# Reading a nanobody interface on a DUF302 protein

The starting design is a nanobody that rests its three CDR loops and part of its framework against a largely helical patch of a bacterial DUF302 domain-containing protein.

Target sequence: MNRNEDLYCVESEKSVAQFVADFAEVVKKNDFVVNNYDTMNMKETFRAHGGTVPDEFDLHMMQVCKPTKADGSLTMNPERAIFMPKFVMVFSKDGKTQVRYLSYSADDIAAFVLDDPKFSESVGQTFVKIRSMIDEVK

Starting nanobody: EVQLVESGGGLVQPGRSLTLSCAASGFTIDDYLMGWYRQAPGKQRELVAAIEYDKTYYADSVKGRFTISRDNAKNSIYLQMNSLRPEDTALYYCAATKDYGGGPQYWGQGTQVTVSS

The two are predicted to dock like this:
């Protein structure tokens, strides 16, 4: 794992709320979904479950997925599962909106999911696509 | 244009056999995860068998009775269904997956298999 290559970091002049709204629209436009849309706002989710955070806390954990079921792919090789969850983090820090996304190249995926080059290639392209959707919004 | 066209369905008695075929056009199947799904009335579509390179999968309900195979020269997959049971009655679909991080991108129209006395 290489921080400089694998951790995509973006700063935005948009508010967290505006970035999240615009990103959700770009995700939908590109035939993805935000799977956890109803629970992605972590201030509200913590408060709903008895947790406390300050009013200025603002973190969204956005799970970006394809809407189609990966049952066939995961049945053929369940080792693929470690790269299926894709989370884009959007939060306020020092008065600015920060975006963080762990993504991996096809070569990195191939180093962890062995002997599976079609998975590594296709999912590597999906990671690149998600970075481009972040760039479209920022 | 990508197409998947299933054939070979029909009405058969329990204990008999059928072979389903799925012919692909617009792509070569050897780069895809190819699968047979089925959907019985009132039930969700389920994966029955899949083939990816030299790896195969079978649902427990069909293991030992069904065999998926592939003929790259004909750009087709097959499902050999032996010892058919009434519970195998369903609409059978061919499906192709290119994006291995997701589900099928292409589906056939389905071919009906009815197993009844």

All structures and binding effects described here come from a structure prediction model, not from experiments. Residues are numbered sequentially along each chain, without an antibody numbering scheme.

CDR3 makes backbone hydrogen bonds to target T68, K69, S73 and S122. Binder D31 and E52 form salt bridges with target K118 and R80, respectively, while the framework meets target D71 and T75. Each candidate is built from the current lead, initially this design, and compared with it.

## Y100P and G101A

Binder Y100 hydrogen-bonds through its backbone to target S73 and S122 and lies against R80, K118 and F119, while its CDR3 neighbor G101 only grazes the target. What do proline and alanine do here?

The pair is computed to be unfavorable, and no reliable pose emerges. Proline lacks a backbone NH, which may matter, but the two mutations are not separated.

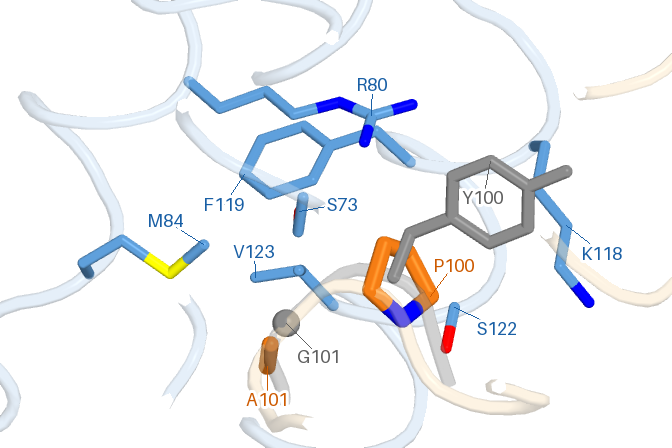
Y100P and G101A, with old side chains in gray, new ones in orange, and target residues including S73, F119 and S122 in blue. Dashes in these pictures mark polar contacts in a single prediction; only those that persist from model to model count as bonds in the text.

## G102V

G102 in CDR3 skims target T68, K69, A70 and S73. How does valine compare?

Predicted affinity is lower. The nanobody cannot be placed with confidence, perhaps because the loop needs glycine's small size or flexibility.

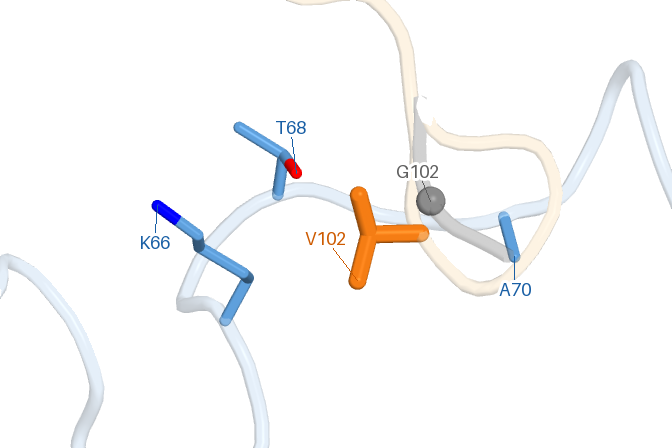
G102V beside target K66, T68 and A70.

## D30R and Y57F

D30 in CDR1 brushes target K118, and Y57 in CDR2 rests on target T75. What follows from reversing one's charge and removing the other's hydroxyl?

Predicted binding is about the same, so neither mutation is kept. R30 finds no stable contact, and F57 still covers T75, suggesting that the ring suffices.

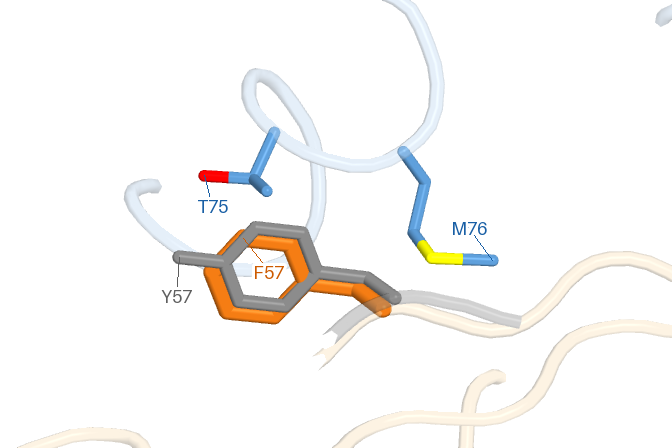
Y57F beside target T75 and M76.

## Y53H

Y53 in CDR2 leans on target K118. Does a smaller, more polar ring change anything?

The calculation shows no real preference, and the current lead stays. H53 makes no lasting contact, so the tyrosine's packing probably contributes little.

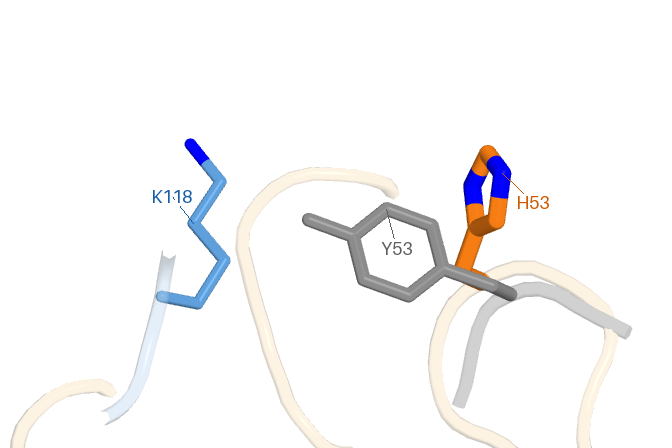
Y53H near target K118.

## Y53L and G101D

Binder Y53, on target K118, now becomes leucine. G101, loosely bordered by target A70, M84, F119, S122 and V123, becomes aspartate. How does this candidate fare?

It comes out ahead in the prediction and becomes the current lead. L53 contacts target P117 and K118. D101 forms salt bridges with target K66 and K86, fits against M84, V123 and T126, and hydrogen-bonds to T126. Pairing an acid with these lysines plausibly helps, though neither mutation is tested alone.

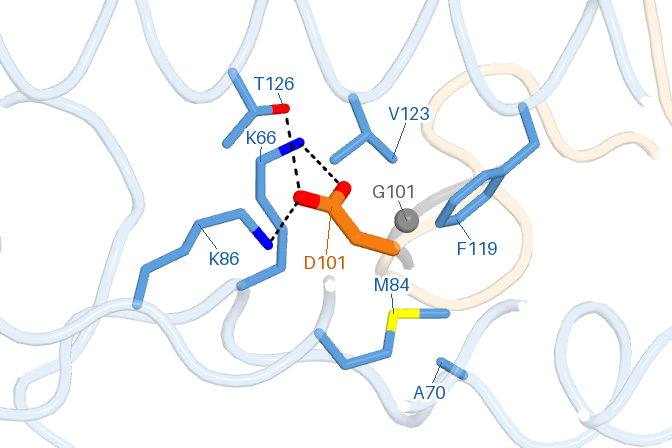
G101D among target K66, M84, K86, V123 and T126.

## Y100H and G103Y

Binder Y100 sits against target R80, K118, F119 and S122, and the backbone of G103 hydrogen-bonds to target T68 and K69. What if they become histidine and tyrosine?

The calculation strongly disfavors the pair. Without a dependable pose, the contacts cannot show which mutation is responsible.

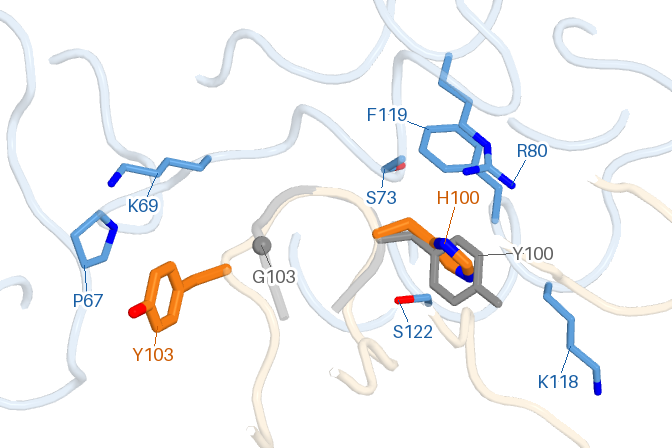
Y100H and G103Y with target residues including K69, R80 and F119.

## K98L

K98 in CDR3 uses its backbone to hydrogen-bond to target S122. Does exchanging its side chain for leucine matter?

The mutation is predicted to improve binding and joins the current lead. The backbone bond persists and binder Y32 gains contact with target K118, while several contacts lapse, including binder D31's salt bridge. These shifts do not clearly explain the gain, but shedding a positive charge near a lysine-rich surface may help.

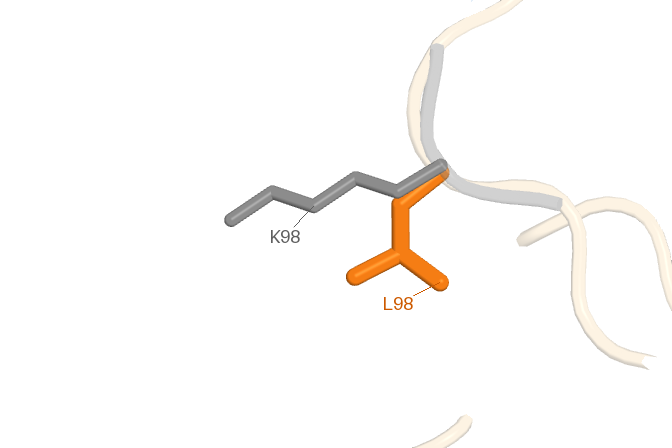
K98L, with no target residue close enough to draw.

## A50W

A50 in CDR2 touches target M76 with its lone methyl group. What happens with tryptophan in its place?

Predicted affinity is higher, and W50 is carried forward. Its rings spread across target D71, G72, T75 and M76, probably burying helical surface that alanine cannot reach.

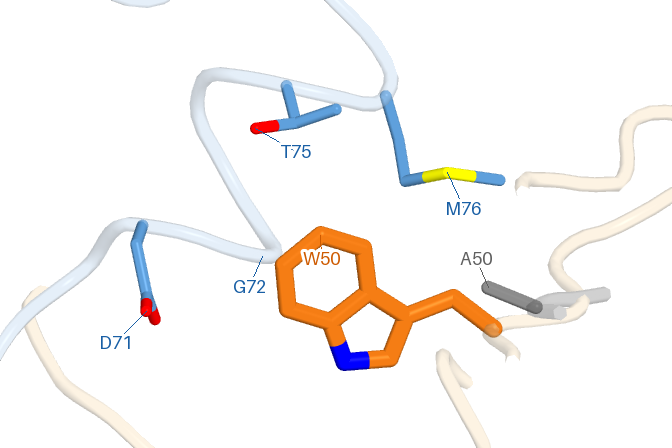
A50W against target D71, G72, T75 and M76.

## D30S and I51L

In the current lead, D30 forms a salt bridge with target K118, and I51 in CDR2 scarcely reaches target M76. How do serine and leucine compare?

This candidate falls far behind in the prediction. Neither new residue holds a contact, and binder Y32, L33 and W50 each lose some packing, although other contacts appear. Since the earlier D30R candidate was tolerated, the lost salt bridge may not be the whole explanation.

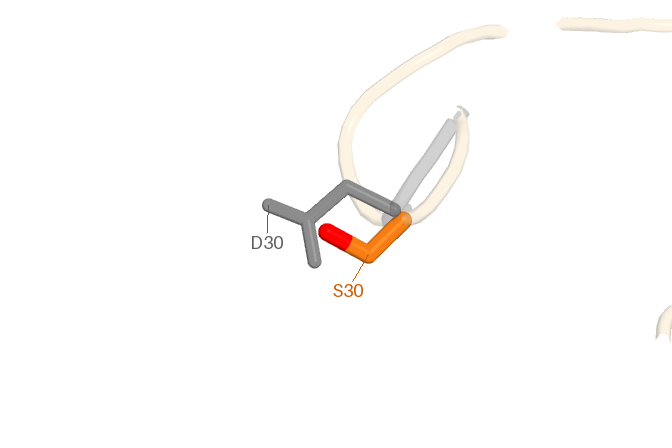
D30S, with the old binder laid onto the new pose and no target residue close enough to draw.

## Y57A and G103R

Binder Y57 covers target T75, while G103 holds target T68 and K69 through its backbone. What comes of shrinking the first and enlarging the second?

Predicted affinity is much lower. R103 keeps the backbone bonds and adds a salt bridge to target D71, but A57 leaves T75 and binder D101 loses its packing against target T126. Either the missing ring or a strained CDR3 could outweigh the new charge pair.

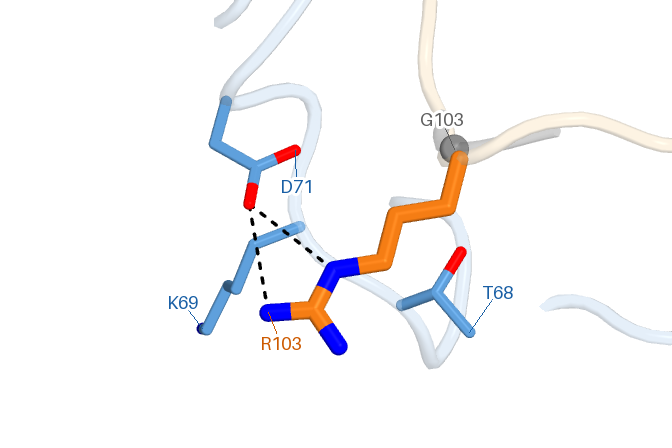
G103R beside target T68, K69 and D71.

## K55W and Y100E

K55 in CDR2 hydrogen-bonds to the backbone of target M76, and binder Y100 nestles among target S73, R80, K118, F119 and S122. What do tryptophan and glutamate bring?

Together they are computed to be highly unfavorable, with no trustworthy pose. Lost aromatic packing at position 100 is one possible cause, but K55W may contribute.

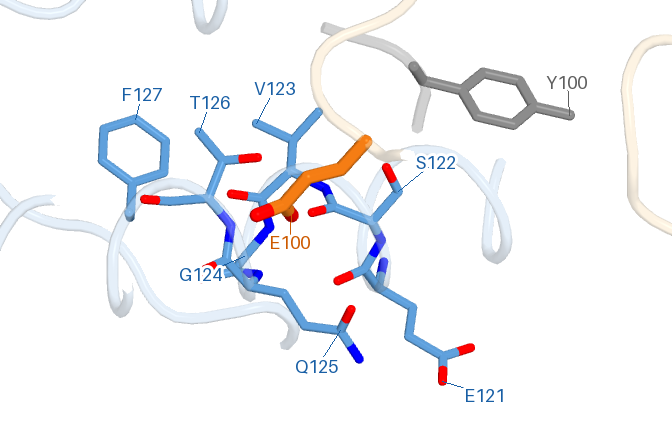
Y100E, laid onto the earlier design's pose, near target residues including S122, V123 and T126.

## G103Y

Binder G103, bonded through its backbone to target T68 and K69, now changes alone. What does tyrosine do by itself?

It is predicted to impair binding severely, and the pose is uncertain. A bulky ring may disturb the backbone pairing, which could also account for the earlier result with Y100H.

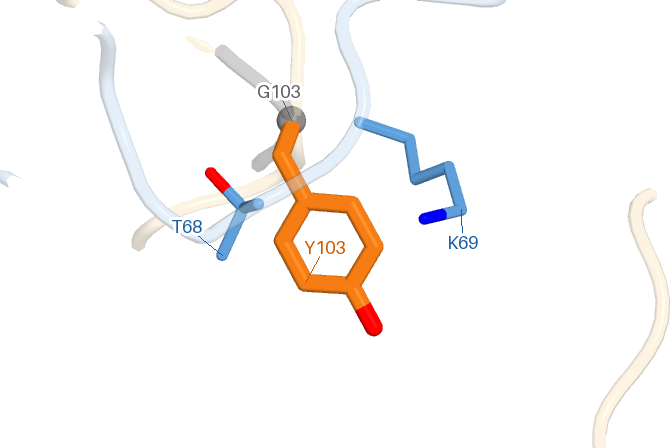
G103Y, laid onto the earlier design's pose, beside target T68 and K69.

## Y100M

Binder Y100 lies against target S73, R80, K118, F119 and S122. How does flexible, nonpolar methionine perform there?

It is disfavored by the calculation. M100 retains both backbone hydrogen bonds but stops packing against S73 and R80, suggesting that a broad ring fills this site better.

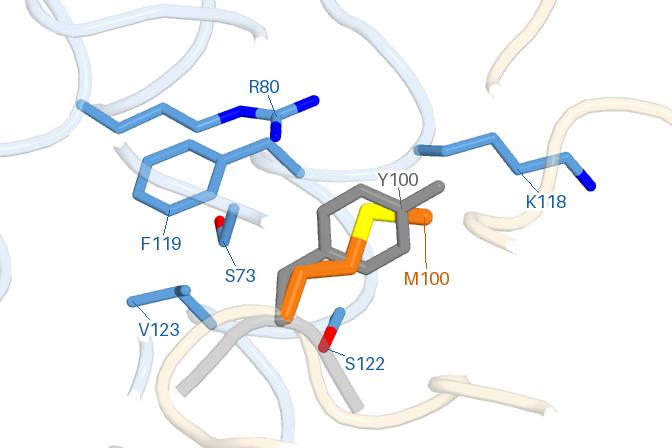
Y100M among target S73, R80, K118, F119 and S122.

## L33E

L33 in CDR1 rests on target G72. What is the effect of an acid here?

The candidate comes out far behind in the prediction. E33 forms a salt bridge with target R80 but leaves G72, and binder D30 and Y32 lose their hold on target K118. Partly burying a charge may cost more than the bridge repays.

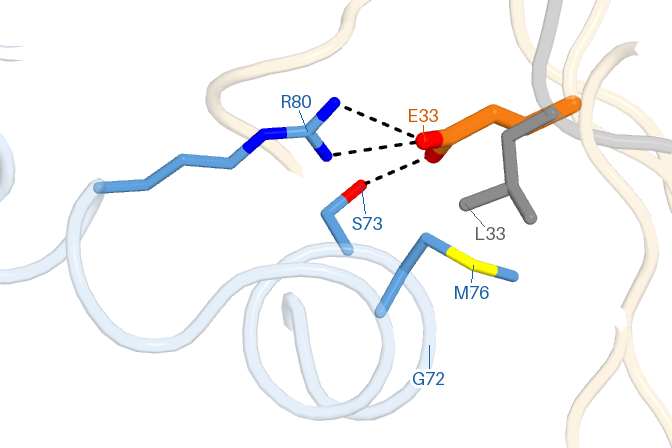
L33E near target G72, S73, M76 and R80.

## W50Q

Binder W50 spans target D71, G72, T75 and M76. How does glutamine, with its polar amide, compare?

Predicted affinity drops. Q50 hydrogen-bonds to the G72 backbone but packs only against G72 and M76. Like alanine, it probably covers too little of the helix.

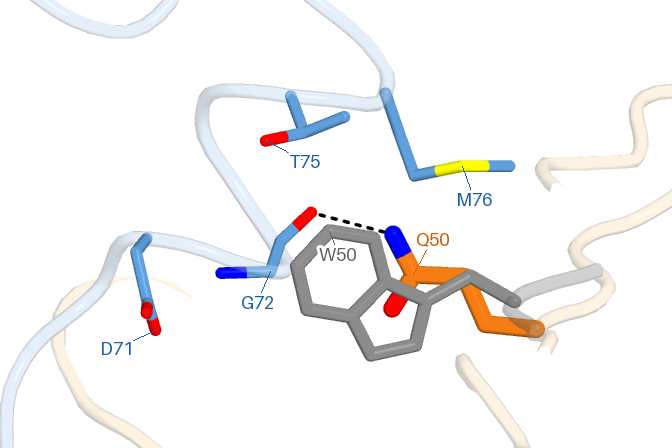
W50Q against target D71, G72, T75 and M76.

## Y32F

Y32 in CDR1 lies along target K118. Does its hydroxyl make a difference?

The prediction is essentially unchanged, and the current lead keeps tyrosine. F32 makes the same contact, so the ring appears sufficient.

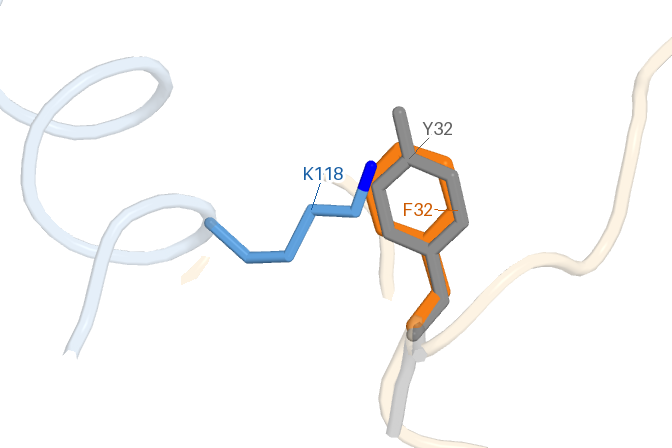
Y32F beside target K118.

## G102I

Binder G102 lightly contacts target K66, T68, K69 and A70. What does isoleucine do in the current lead?

The mutation is strongly disfavored by the calculation and yields no convincing pose. As with valine, a branched side chain may crowd the target loop or restrict CDR3's shape.

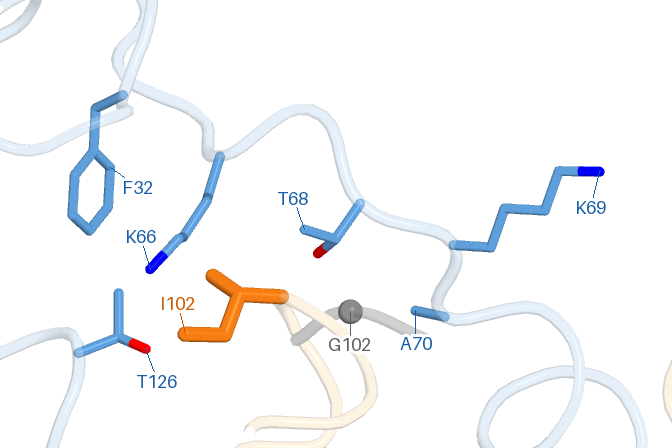
G102I with target residues including K66, T68, K69 and A70.

## D30E and E52R

Binder D30 pairs with target K118. E52 in CDR2 touches target M76 and pairs with R80, but also sits near the like-charged D116. What if the first acid lengthens and the second becomes arginine?

Computed affinity is far lower, and the pose is unresolved. Repulsion between R52 and target R80 is a reasonable guess, though D30E cannot be excluded.

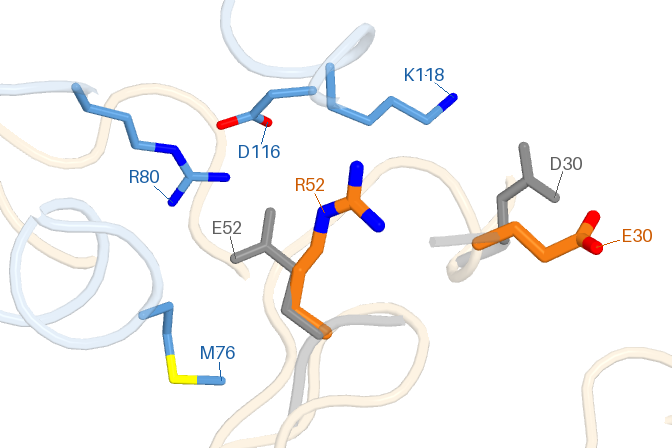
E52R and D30E, laid onto the earlier design's pose, near target M76, R80, D116 and K118.

## The best design and what the target wants

The best design carries A50W, Y53L, K98L and G101D. Its interface is modelled with confidence, and it is predicted to bind far better than the start.

Final sequence: EVQLVESGGGLVQPGRSLTLSCAASGFTIDDYLMGWYRQAPGKQRELVAWIELDKTYYADSVKGRFTISRDNAKNSIYLQMNSLRPEDTALYYCAATLDYDGGPQYWGQGTQVTVSS

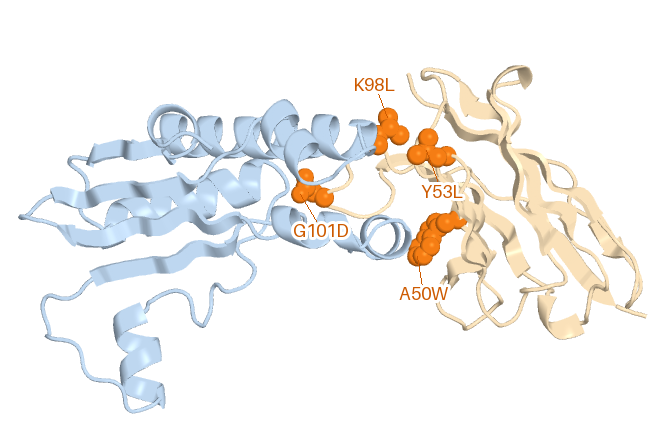
The final complex, with the target in pale blue, the binder in pale orange, and side chains that differ from the start as orange spheres.

In CDR3, the predictions favor leucine over lysine at 98, tyrosine at 100, and glycines at 102 and 103 beside the target loop around K69. Aspartate at 101, favored together with leucine at 53, engages target K86 and T126, while binder D99 pairs with target K66 in the final model.

Along the target helix from D71 to M76, they favor broad nonpolar coverage from binder L33, W50 and an aromatic ring at 57, with binder E52 retained opposite target R80. The hydroxyls at binder positions 32 and 57 appear optional.

The predictions argue against enlarging either glycine, shrinking W50, replacing Y100 or placing an acid at 33. A new salt bridge does not assure a predicted gain, particularly when existing packing is lost along the way.